Target, HIT domain-containing protein from Lachnoanaerobaculum: MKDNNCAYCVQGDLLDKFGYPVGQMESGYLYIFKEQTKMGRVILAYKDHVSEIVDISDEERNLFFADVNKIAKVVHKVFAPSKVNYGMYGDTGCHLHMHIVPKYEGGDEWGSTFTMNPDKKYLKDSDYEEMAKIFRRDLNIEK
Starting binder, a 63-residue minibinder: SPEEMMEEILELVKDNPGLYELVKEIMERQMKRREGETDEEAVERMKLFLRILGQILEQSLQQ

In silico complex, binder last:
């Protein structure tokens, strides 16, 4: 269940274009989305190359959503957003993943859907690692 | 210091009253202590957030 053209399966250069690795959770792998127009935006990618939540067992699906909830609690602690948006989209990406997207009332795209692939705002490399360390500590996970 | 960083950020947006008030409110949320957080952890979190916010605002103003 791996795909040689899938960034989440292969990782390396394909993943590095858009994701900064945080660590492994029970259901999958956590990445910081490198484009940070929505400060604190992260991705949980399911551990196996499956297309959608209908392709996994009830137990696996529940574990995936439990991990999403744990991540969102850390996002709330660190970034104090007004709301978090959650998006599972995959028309062209055939690997189950969840975008976890903090938003602020009065701020960017409040009241509408978030832009999937913006290409505008990036951080210094050291700030991605510092963010990742906070997530690892608060989630009790390793690189 | 977090206080100096907040002053620098507000200077970036001082000429846009709507953005100024939004940014000020967002920063004030970050200055509140979280449950179970040590002083050192709070300063770390505040500094990281303010560095990120500053970078995002600078890039927004250039666009």
């Amino acid at each position: 269940m791996k795909d040689n053209n899938c960034a989440y399966c292969v990782q390396g250069d394909l993943l590095d274009k858009f994701g900064y690795p945080v660590g492994q959770m029970e259901s999958g792998y956590l990445y910081i989305f490198k484009e940070q127009t929505k400060m604190g935006r992260v991705i949980l990618a399911y551990k196996d190359h499956v297309s959608e939540i209908v392709d996994i067992s009830d137990e696996e699906r529940n574990l995936f959503f439990a991990d999403v909830n744990k991540i969102a609690k850390v996002v709330h602690k660190v970034f104090a957003p007004s709301k978090v948006n959650y998006g599972m989209y995959g028309d062209t990406g055939c690997h189950l993943h969840m975008h976890i997207v903090p938003k602020y009332e009065g701020g960017d795209e409040w009241g509408s859907t978030f832009t999937m692939n913006p290409d505008k705002k990036y951080l210094k490399d050291s700030d991605y690692e510092e963010m990742a360390k906070i997530f690892r500590r608060d989630l009790n996970i390793e690189k | 210091s977090p206080e100096e960083m907040m002053e620098e950020i507000l200077e970036l947006v001082k000429d846009n009253p709507g953005l100024y008030e939004l940014v000020k409110e967002i920063m004030e949320r970050q200055m509140k202590r979280r449950e179970g957080e040590t002083d050192e952890e709070a300063v770390e979190r505040m500094k990281l957030f303010l560095r990120i916010l500053g970078q995002i605002l600078e890039q927004s103003l250039q666009q």

The target belongs to the histidine triad family, named for a conserved histidine motif. All structures and binding outcomes described here are computational predictions; nothing has been measured in the laboratory.

The site combines greasy and charged surface. Target residues Met39, Phe79, Leu123, Met131 and Ile134 offer hydrophobic contact, while Asp127, Glu130, Arg137 and Lys121 supply charge around them. The loop from Tyr104 to Gly107 forms another edge, and the backbone at Lys77, Phe79 and Ala80 offers hydrogen-bonding groups.

The binder meets this surface with its second and third helices and the loop between them. In helix 2, Leu22 touches Gly106, Ile26 touches Tyr104, and the side chains of Arg29 and Gln30 hydrogen-bond to the backbone of Ala80 and Phe79. Arg34, in the loop, reaches the backbone of Lys77. In helix 3, Leu48, Phe49, Ile52, Leu53 and Ile56 cover the hydrophobic patch, flanked by salt bridges from Glu44 to Arg137 and from Arg51 to Asp127 and Glu130. Gln55, Gln59 and Ser60 make polar contacts near Lys121.

The first mutant carries R34E/R45E/L48N. It is expected to be a much weaker binder, so the working design stays as it is. Before mutation, Arg34 hydrogen-bonds to the backbone of Lys77, Arg45 lies against Val78, and Leu48 contacts Glu130, Met131 and Ile134. The model no longer places the mutant's interface with confidence. Swapping a hydrophobic leucine for polar asparagine probably suits Met131 and Ile134 poorly, though the three mutations cannot be separated.

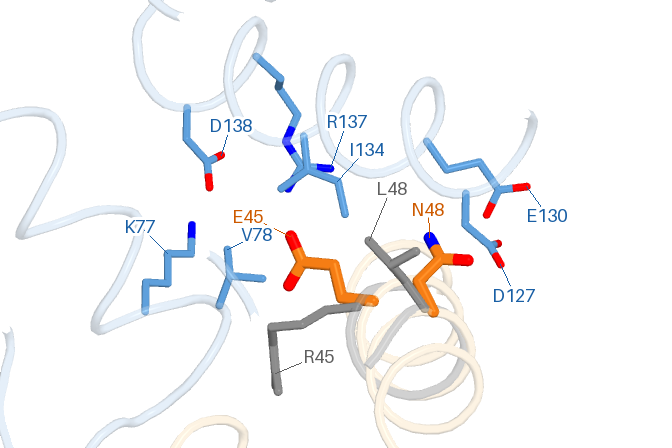
L48N and R45E near target residues Lys77, Val78, Glu130, Ile134 and Arg137, laid onto the earlier design's pose, with the old side chains gray, the new ones orange and the target blue. Here and below, any dashes link polar atoms that lie close in one sampled model; a bond that most other predictions lack is treated as absent in the text.

The next mutant, R29V/Q30E/R34M, changes two helix 2 residues and the loop arginine. Predicted affinity falls steeply, and none of the three is kept. Arg29 originally hydrogen-bonds to Ser82 and the backbone of Ala80, while Gln30 and Arg34 hydrogen-bond to the backbone of Phe79 and Lys77. No reliable interface is predicted for the mutant. A likely contributor is that valine and methionine cannot replace the arginines' side-chain hydrogen bonds.

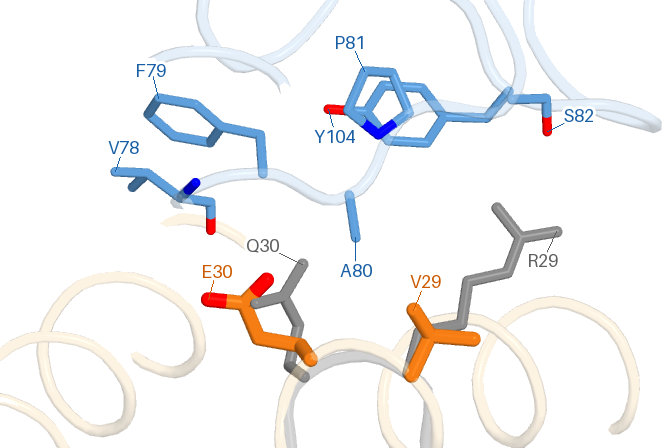
Q30E and R29V beside target residues Phe79, Ala80, Ser82 and Tyr104.

Q30Y/L48N/Q55V/I56E spreads four mutations over helices 2 and 3. Predicted binding is greatly reduced, and the working design is retained. Gln30 starts on Phe79, Leu48 on the Met131 and Ile134 surface, Gln55 at Leu123, Lys124 and Asp127, and Ile56 against Gln36, Met39 and Lys121. The mutant's placement is too uncertain to assign new contacts. Asparagine and glutamate put polarity where Leu48 and Ile56 had offered hydrophobic surface, which may explain part of the loss.

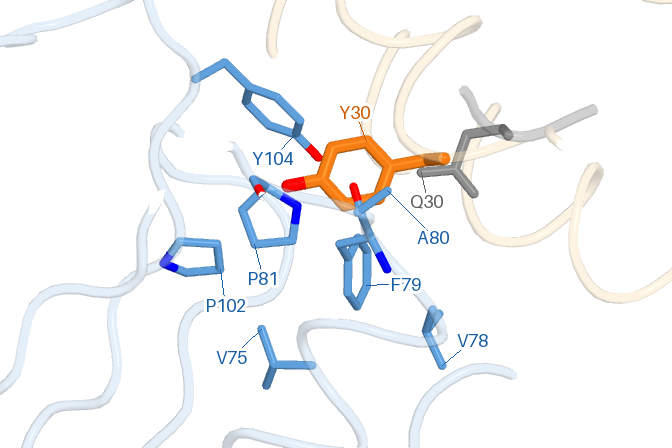
Q30Y near target residues Val78, Phe79, Ala80 and Tyr104, laid onto the earlier design's pose.

R29I/R45H/Q63V alters helix 2, helix 3 and the binder's C-terminal tail. It is expected to be a weaker binder, and the working design does not change. Isoleucine at 29 has no steady target contact, in place of arginine's hydrogen bonds to Ser82 and the Ala80 backbone. His45 touches Lys77 as well as Val78, while residue 63 loses only a marginal contact with Lys120 and Lys121. Gln30 and the neighboring Arg33 now hydrogen-bond to the Ala80 backbone, but Ile26 leaves Tyr104 and Arg34 loses its hydrogen bond to Lys77. The lost polar contacts plausibly outweigh the new ones.

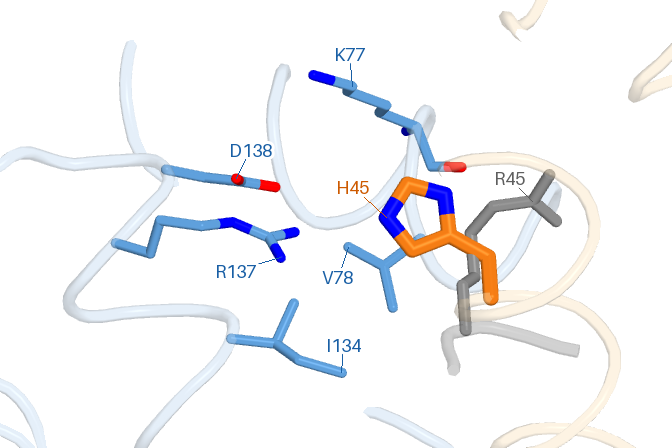
R45H near target residues Lys77, Val78, Ile134 and Arg137.

In L22S/L48R/F49V, one mutation falls in helix 2 and two in helix 3. A far weaker binder is predicted, so all three are dropped. Leu22 had touched Gly106, Leu48 the Glu130, Met131 and Ile134 surface, and Phe49 both Met39 and Phe79. None of these contacts can be traced reliably in the mutant. Valine is much smaller than phenylalanine and probably covers Met39 and Phe79 less well, but the mutations at 22 and 48 may matter equally.

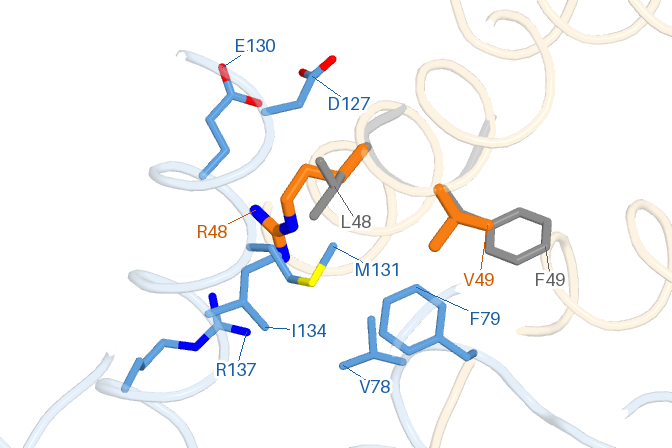
L48R and F49V near target residues Phe79, Glu130, Met131 and Ile134, laid onto the earlier design's pose.

R29L/E41S/Q59E places one mutation in helix 2 and two in helix 3. Predicted affinity drops by a large margin, leaving the working design in place. Here Arg29 gives up a side chain that hydrogen-bonds at Ala80 and Ser82, Glu41 one that lies against Arg137, and Gln59 one that contacts Lys121 and hydrogen-bonds to the Tyr122 backbone. The mutant has no dependable predicted interface. Leucine's inability to hydrogen-bond through its side chain is one plausible cause, but not an isolated one.

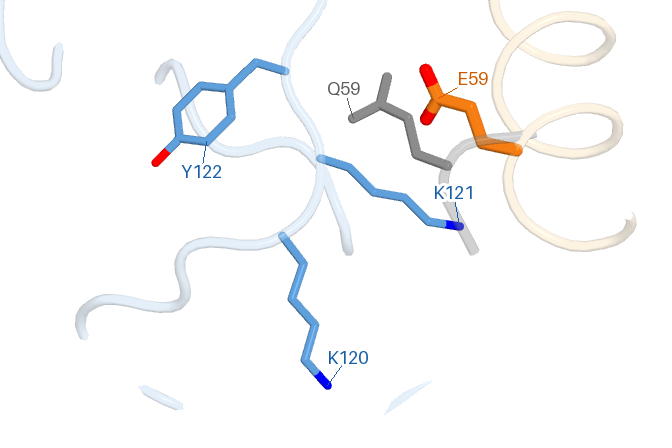
Q59E near target residues Lys120, Lys121 and Tyr122.

L22I/E44R/I52F/I56F combines a change at Gly106 with three in helix 3. Predicted binding is much reduced, and the mutant is set aside. In the working design, Glu44 forms a salt bridge with target Arg137, Ile52 contacts Met39, Phe79, Leu123 and Met131, and Ile56 contacts Met39, Gln36 and Lys121. The model cannot settle the mutant on the site. E44R sets positive charge against positive charge, a likely penalty, although the two bulkier phenylalanines could also contribute.

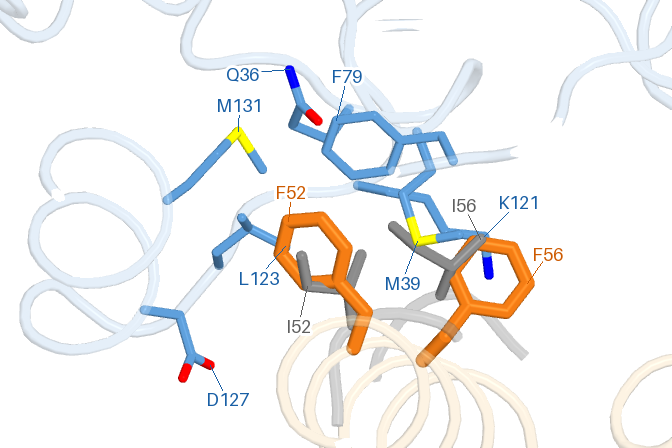
I52F and I56F near target residues Met39, Phe79, Lys121, Leu123 and Met131.

L22H/L48F/L50F/I56L also changes both helices. Predicted binding is essentially unchanged, and the mutations are not carried forward. His22 keeps Gly106 and adds Tyr104 and the Glu105 backbone. Phe48 holds its previous contacts and reaches Phe79, while Leu56 retains its neighbors and adds Leu123. Residue 50 has no steady target contact before or after. Against these gains, Arg29 loses its hydrogen bond to Ser82, Gln30 no longer touches Phe79, and Glu41 leaves Arg137. Gains and losses may roughly cancel.

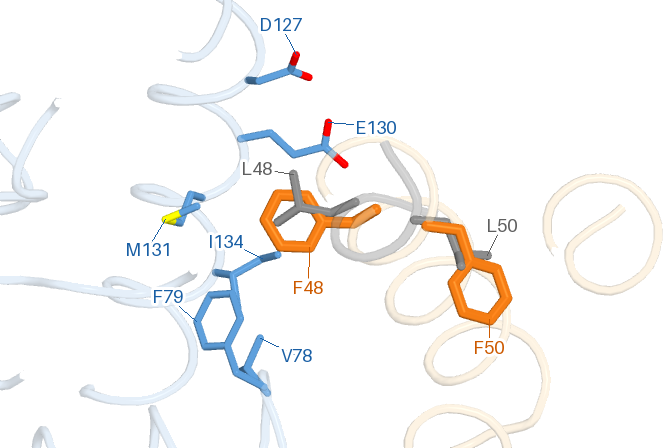
L48F and L50F near target residues Phe79, Glu130, Met131 and Ile134.

L22V/R34K/E41R/L48V is built on the same working design. It is expected to bind far more weakly, and nothing is adopted. The original Leu22 sits on Gly106, Arg34 on Lys77, Glu41 on Arg137 and Leu48 on Glu130, Met131 and Ile134. The mutant's predicted pose is unreliable. Arginine at 41 would bring like charge toward target Arg137, a probable problem, while valine at 48 also offers less hydrophobic surface than leucine.

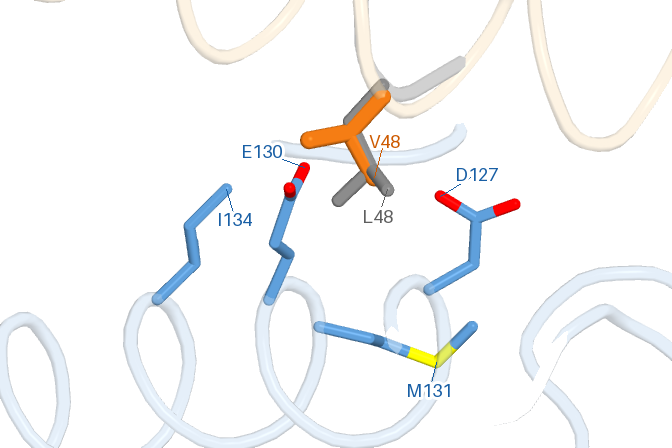
L48V near target residues Asp127, Glu130, Met131 and Ile134, laid onto the earlier design's pose.

L12A/L22V/E25S/K47A touches all three helices. The predicted outcome is reduced binding, so the working design stands. Val22 still contacts Gly106, and residues 12, 25 and 47 have no steady target contact in either version. Elsewhere, Arg29 loses its hydrogen bond to Ser82 and Ile52 its contact with Phe79. These losses fit the decline, but the contacts do not show which mutation causes them.

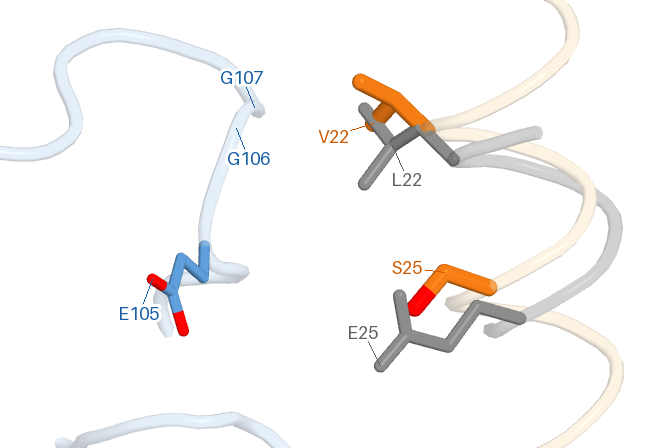
L22V and E25S near target residues Glu105, Gly106 and Gly107.

I26M/R45K/L48Y keeps broadly similar kinds of side chain at 26 and 45 but places an aromatic residue at 48. Predicted affinity falls sharply, and the mutant is not adopted. Ile26 had met Tyr104, Arg45 had met Val78, and Leu48 had covered part of Glu130, Met131 and Ile134. The replacement contacts are not predicted with confidence. Tyrosine's polar hydroxyl may suit the hydrophobic part of this surface less well than leucine does, but the cause remains unresolved.

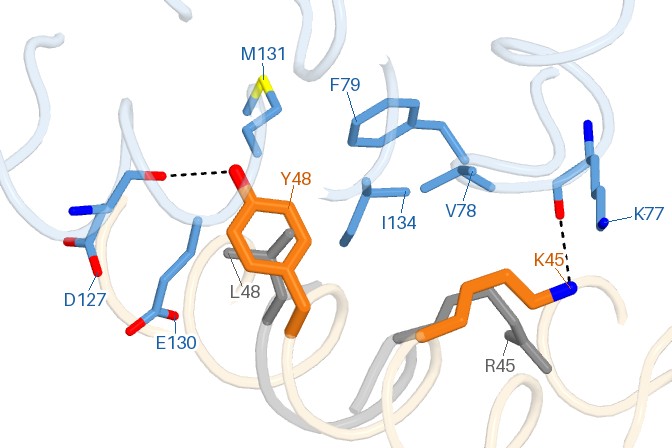
L48Y and R45K near target residues Lys77, Val78, Glu130, Met131 and Ile134.

E3P/L22F/S60E changes one residue in each helix. Predicted binding is greatly improved, and this mutant becomes the working design. Phe22 keeps the contact with Gly106 and extends it to Tyr104 and Gly107. Glu60 replaces serine's hydrogen bond to target Lys121 with a salt bridge, while residue 3 has no steady target contact either way. Gln30 and Ile52 lose their contacts with Phe79. Larger aromatic surface at 22 and opposite charge at 60 both plausibly help, but their shares cannot be separated.

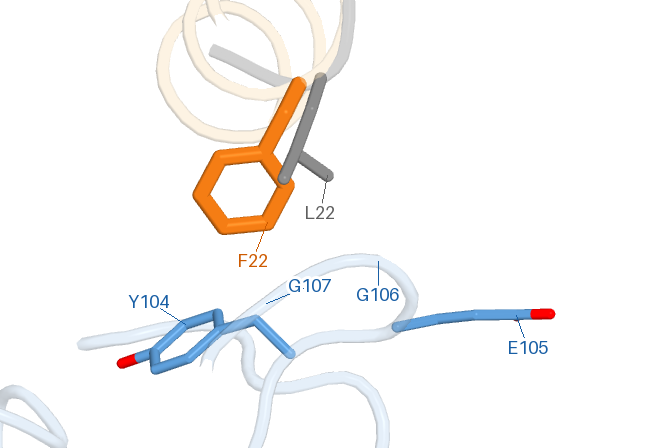
L22F near target residues Tyr104, Glu105, Gly106 and Gly107.

Built on that new working design, R29L/E41N/E44Q/F49M removes charge at three positions and an aromatic ring at a fourth. A much weaker binder is predicted, and the mutations are discarded. Arg29 had hydrogen-bonded at Ala80 and Ser82, Glu41 had rested on Arg137, Glu44 had paired with Arg137 beside Ile134, and Phe49 had covered Met39 and Phe79. The mutant's interface is not confidently modelled. Neutral Gln44 cannot keep the salt bridge, a likely part of the loss.

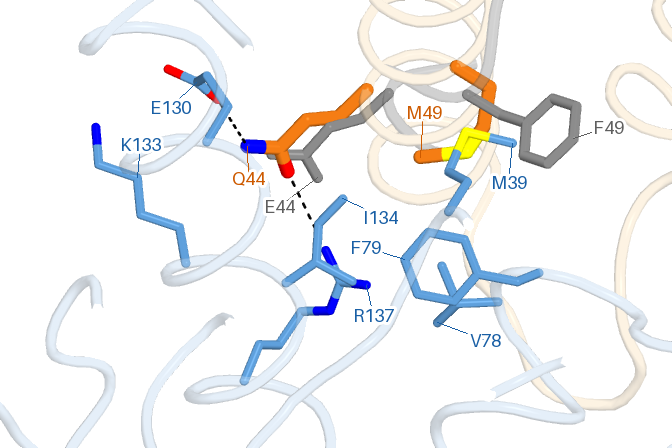
F49M and E44Q near target residues Met39, Phe79, Ile134 and Arg137.

Q30E/E41M/F49W/I56T makes one mutation in helix 2 and three in helix 3. Predicted binding deteriorates greatly, and the working design is kept. Gln30 begins with a hydrogen bond to the Phe79 backbone, Glu41 with contact to Arg137, Phe49 with Met39 and Phe79, and Ile56 with Gln36, Met39 and Lys121. No trustworthy replacement interface emerges. Tryptophan remains aromatic but is larger than phenylalanine, so a poor fit at 49 is possible; threonine's polarity at 56 is another candidate.

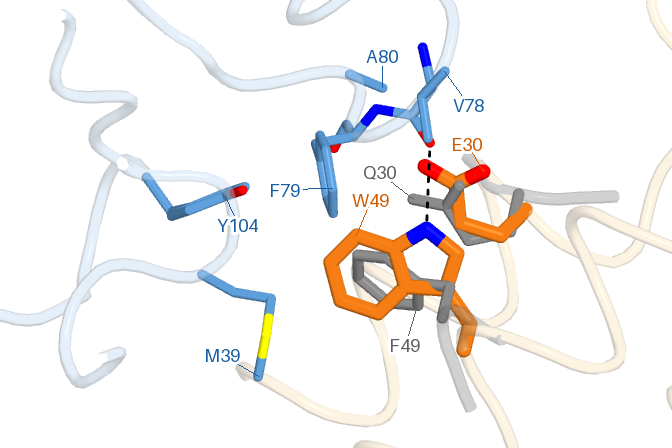
F49W and Q30E near target residues Met39, Phe79, Ala80 and Tyr104.

F22L/R29F/L48F/R51A returns residue 22 to leucine and changes three other contact positions. It is predicted to be a far weaker binder, so Phe22 stays. That phenylalanine spans Tyr104, Gly106 and Gly107; Arg29 hydrogen-bonds at Ala80 and Ser82; Leu48 contacts Met131 and Ile134; and Arg51 forms salt bridges with Asp127 and Glu130. The mutant cannot be placed confidently. Alanine cannot make those salt bridges, which probably contributes, but the reversal at 22 and the other changes are not isolated.

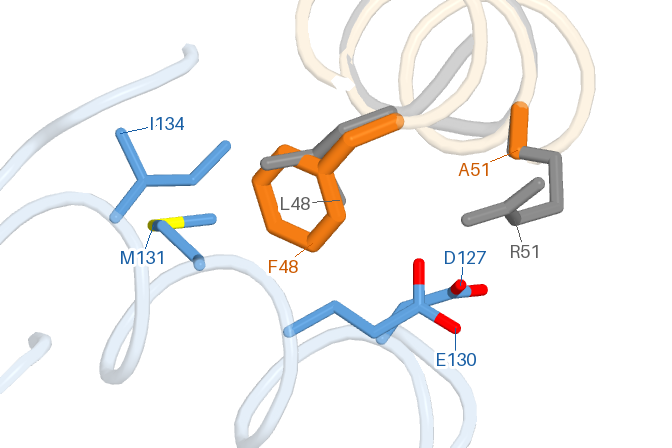
L48F and R51A near target residues Asp127, Glu130, Met131 and Ile134, laid onto the earlier design's pose.

Q30A/R33G/I52V/Q62A trims four side chains. Predicted affinity rises, and the mutant becomes the new working design. Ala30 gives up the hydrogen bond to the Phe79 backbone and only grazes Val78 and Ala80. Val52 keeps Met39 and Leu123 but loses Met131, while residues 33 and 62 have no steady target contact before or after. Arg45 gains contact with Lys77 and Arg51 with Asp127, though Arg29 no longer lies against Ala80. The contacts do not clearly explain the improvement, and no single mutation can claim it.

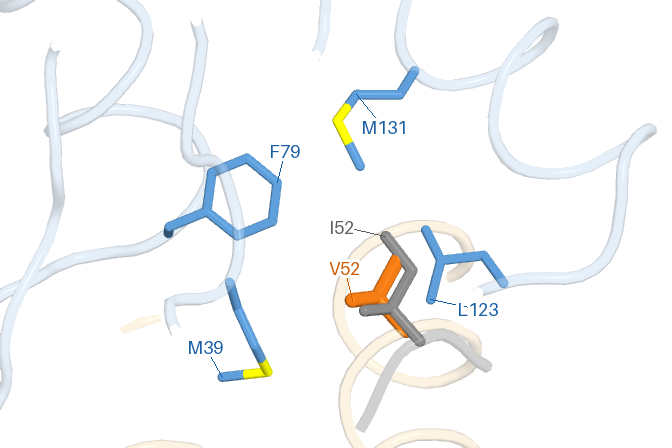
I52V near target residues Met39, Phe79, Leu123 and Met131.

On this updated design, I26L/R29W/E41D makes two changes in helix 2 and one in helix 3. Predicted binding is sharply reduced, and the working design remains. Ile26 contacts Tyr104, Arg29 hydrogen-bonds to the Ala80 backbone, and Glu41 lies against Arg137. These contacts cannot be followed confidently into the mutant. Tryptophan is bulky and lacks arginine's charge, so it may be a poor substitute at 29; the milder changes at 26 and 41 remain untested alone.

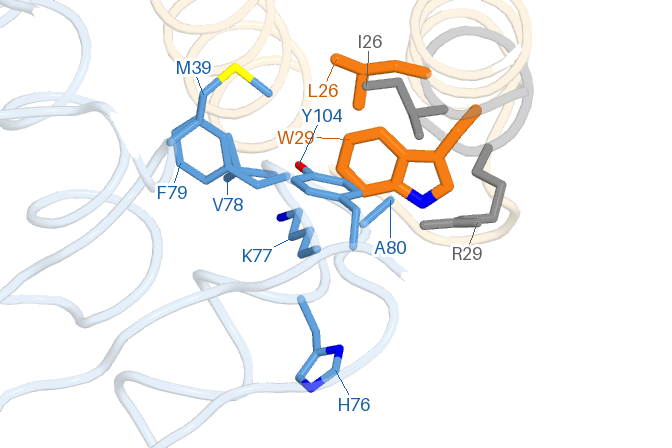
R29W and I26L near target residues Lys77, Phe79, Ala80 and Tyr104, laid onto the earlier design's pose.

R29E/E41P/R51K/Q59M changes one residue in helix 2 and three in helix 3. The mutant is expected to bind much more weakly, and none of its mutations is retained. Arg29 had reached the Ala80 backbone, Glu41 had met Arg137, Arg51 had paired with Asp127, and Gln59 had contacted Lys121 and hydrogen-bonded to the Tyr122 backbone. The prediction gives no secure new interface. Proline commonly disrupts helices, so E41P may disturb helix 3, although the other losses are also plausible causes.

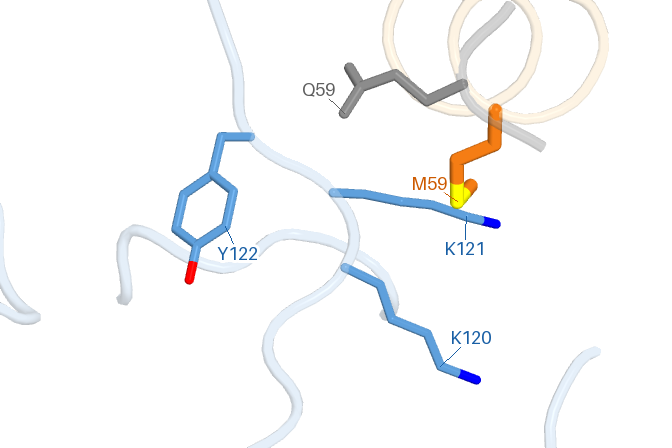
Q59M near target residues Lys120, Lys121 and Tyr122, laid onto the earlier design's pose.

F49L/Q55E/E60F alters three positions along helix 3. Predicted affinity declines severely, and the working design is unchanged. Leu49 still contacts Met39 and Phe79. Glu55 stays on Leu123 but loses the hydrogen bonds to Asp127 and the Lys124 backbone, and its negative charge lies close to that of Asp127. Phe60 gives up the salt bridge with Lys121 for a marginal contact. New contacts from Phe22 to Glu105 and Arg29 to Ala80 do not prevent the decline. Unfavorable charge at 55 and lost pairing at 60 are likely, unseparated contributors.

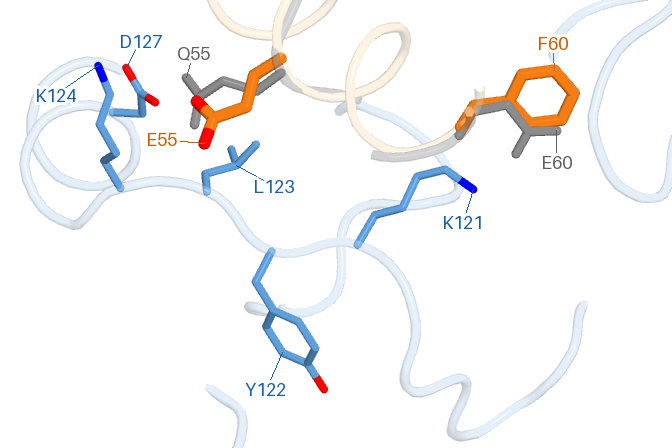
Q55E and E60F near target residues Lys121, Leu123, Lys124 and Asp127.

The best design overall is the working design formed by E3P/L22F/S60E followed by Q30A/R33G/I52V/Q62A. It is predicted to bind far better than the starting binder, through a confidently modelled interface.

Final binder: SPPEMMEEILELVKDNPGLYEFVKEIMERAMKGREGETDEEAVERMKLFLRVLGQILEQELAQ

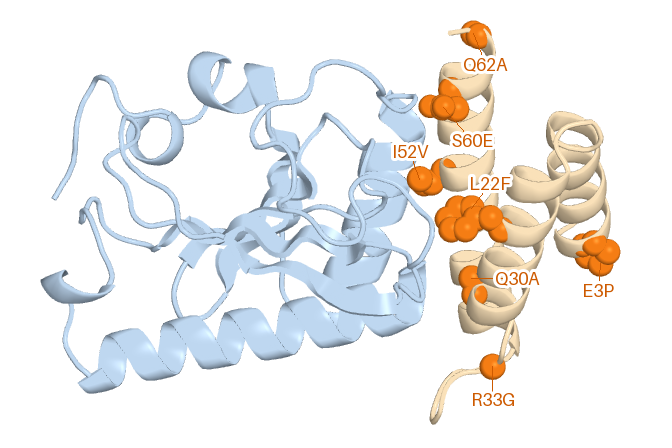
The whole final complex, with the target pale blue, the binder pale orange, and the side chains that differ from the start shown as orange spheres.

For this target, the predictions favor a hydrophobic center on helix 3 with matched polar and charged contacts around it. Leu48, Phe49, Val52, Leu53 and Ile56 carry that center against Met39, Phe79, Leu123, Met131 and Ile134. Position 48 tolerates phenylalanine in one combination but not another, and 56 tolerates leucine in one. Every tested replacement of Phe49 accompanies a large predicted loss, so keeping phenylalanine is the cautious choice. At 52, valine belongs to an improved combination and phenylalanine to a much weaker one.

At the Tyr104 to Gly107 edge, Phe22 is the favored side chain, with Ile26 beside it. Arg29 and Arg34 are best kept for their hydrogen bonds to the target backbone: every mutant that changes either one is predicted to bind more weakly. Gln30 looks more dispensable, since alanine appears there in an improved mutant.

Charge should be complementary: Glu41 and Glu44 facing Arg137, Arg51 facing Asp127, and Glu60 facing Lys121. Gln55 and Gln59 are best left as neutral, hydrogen-bonding residues. The changes to avoid are polar or charged residues in the hydrophobic center, like charges facing each other, and the loss of the arginines that reach the backbone. Because the mutations were tested in groups, these are preferences for each position, not proven individual effects.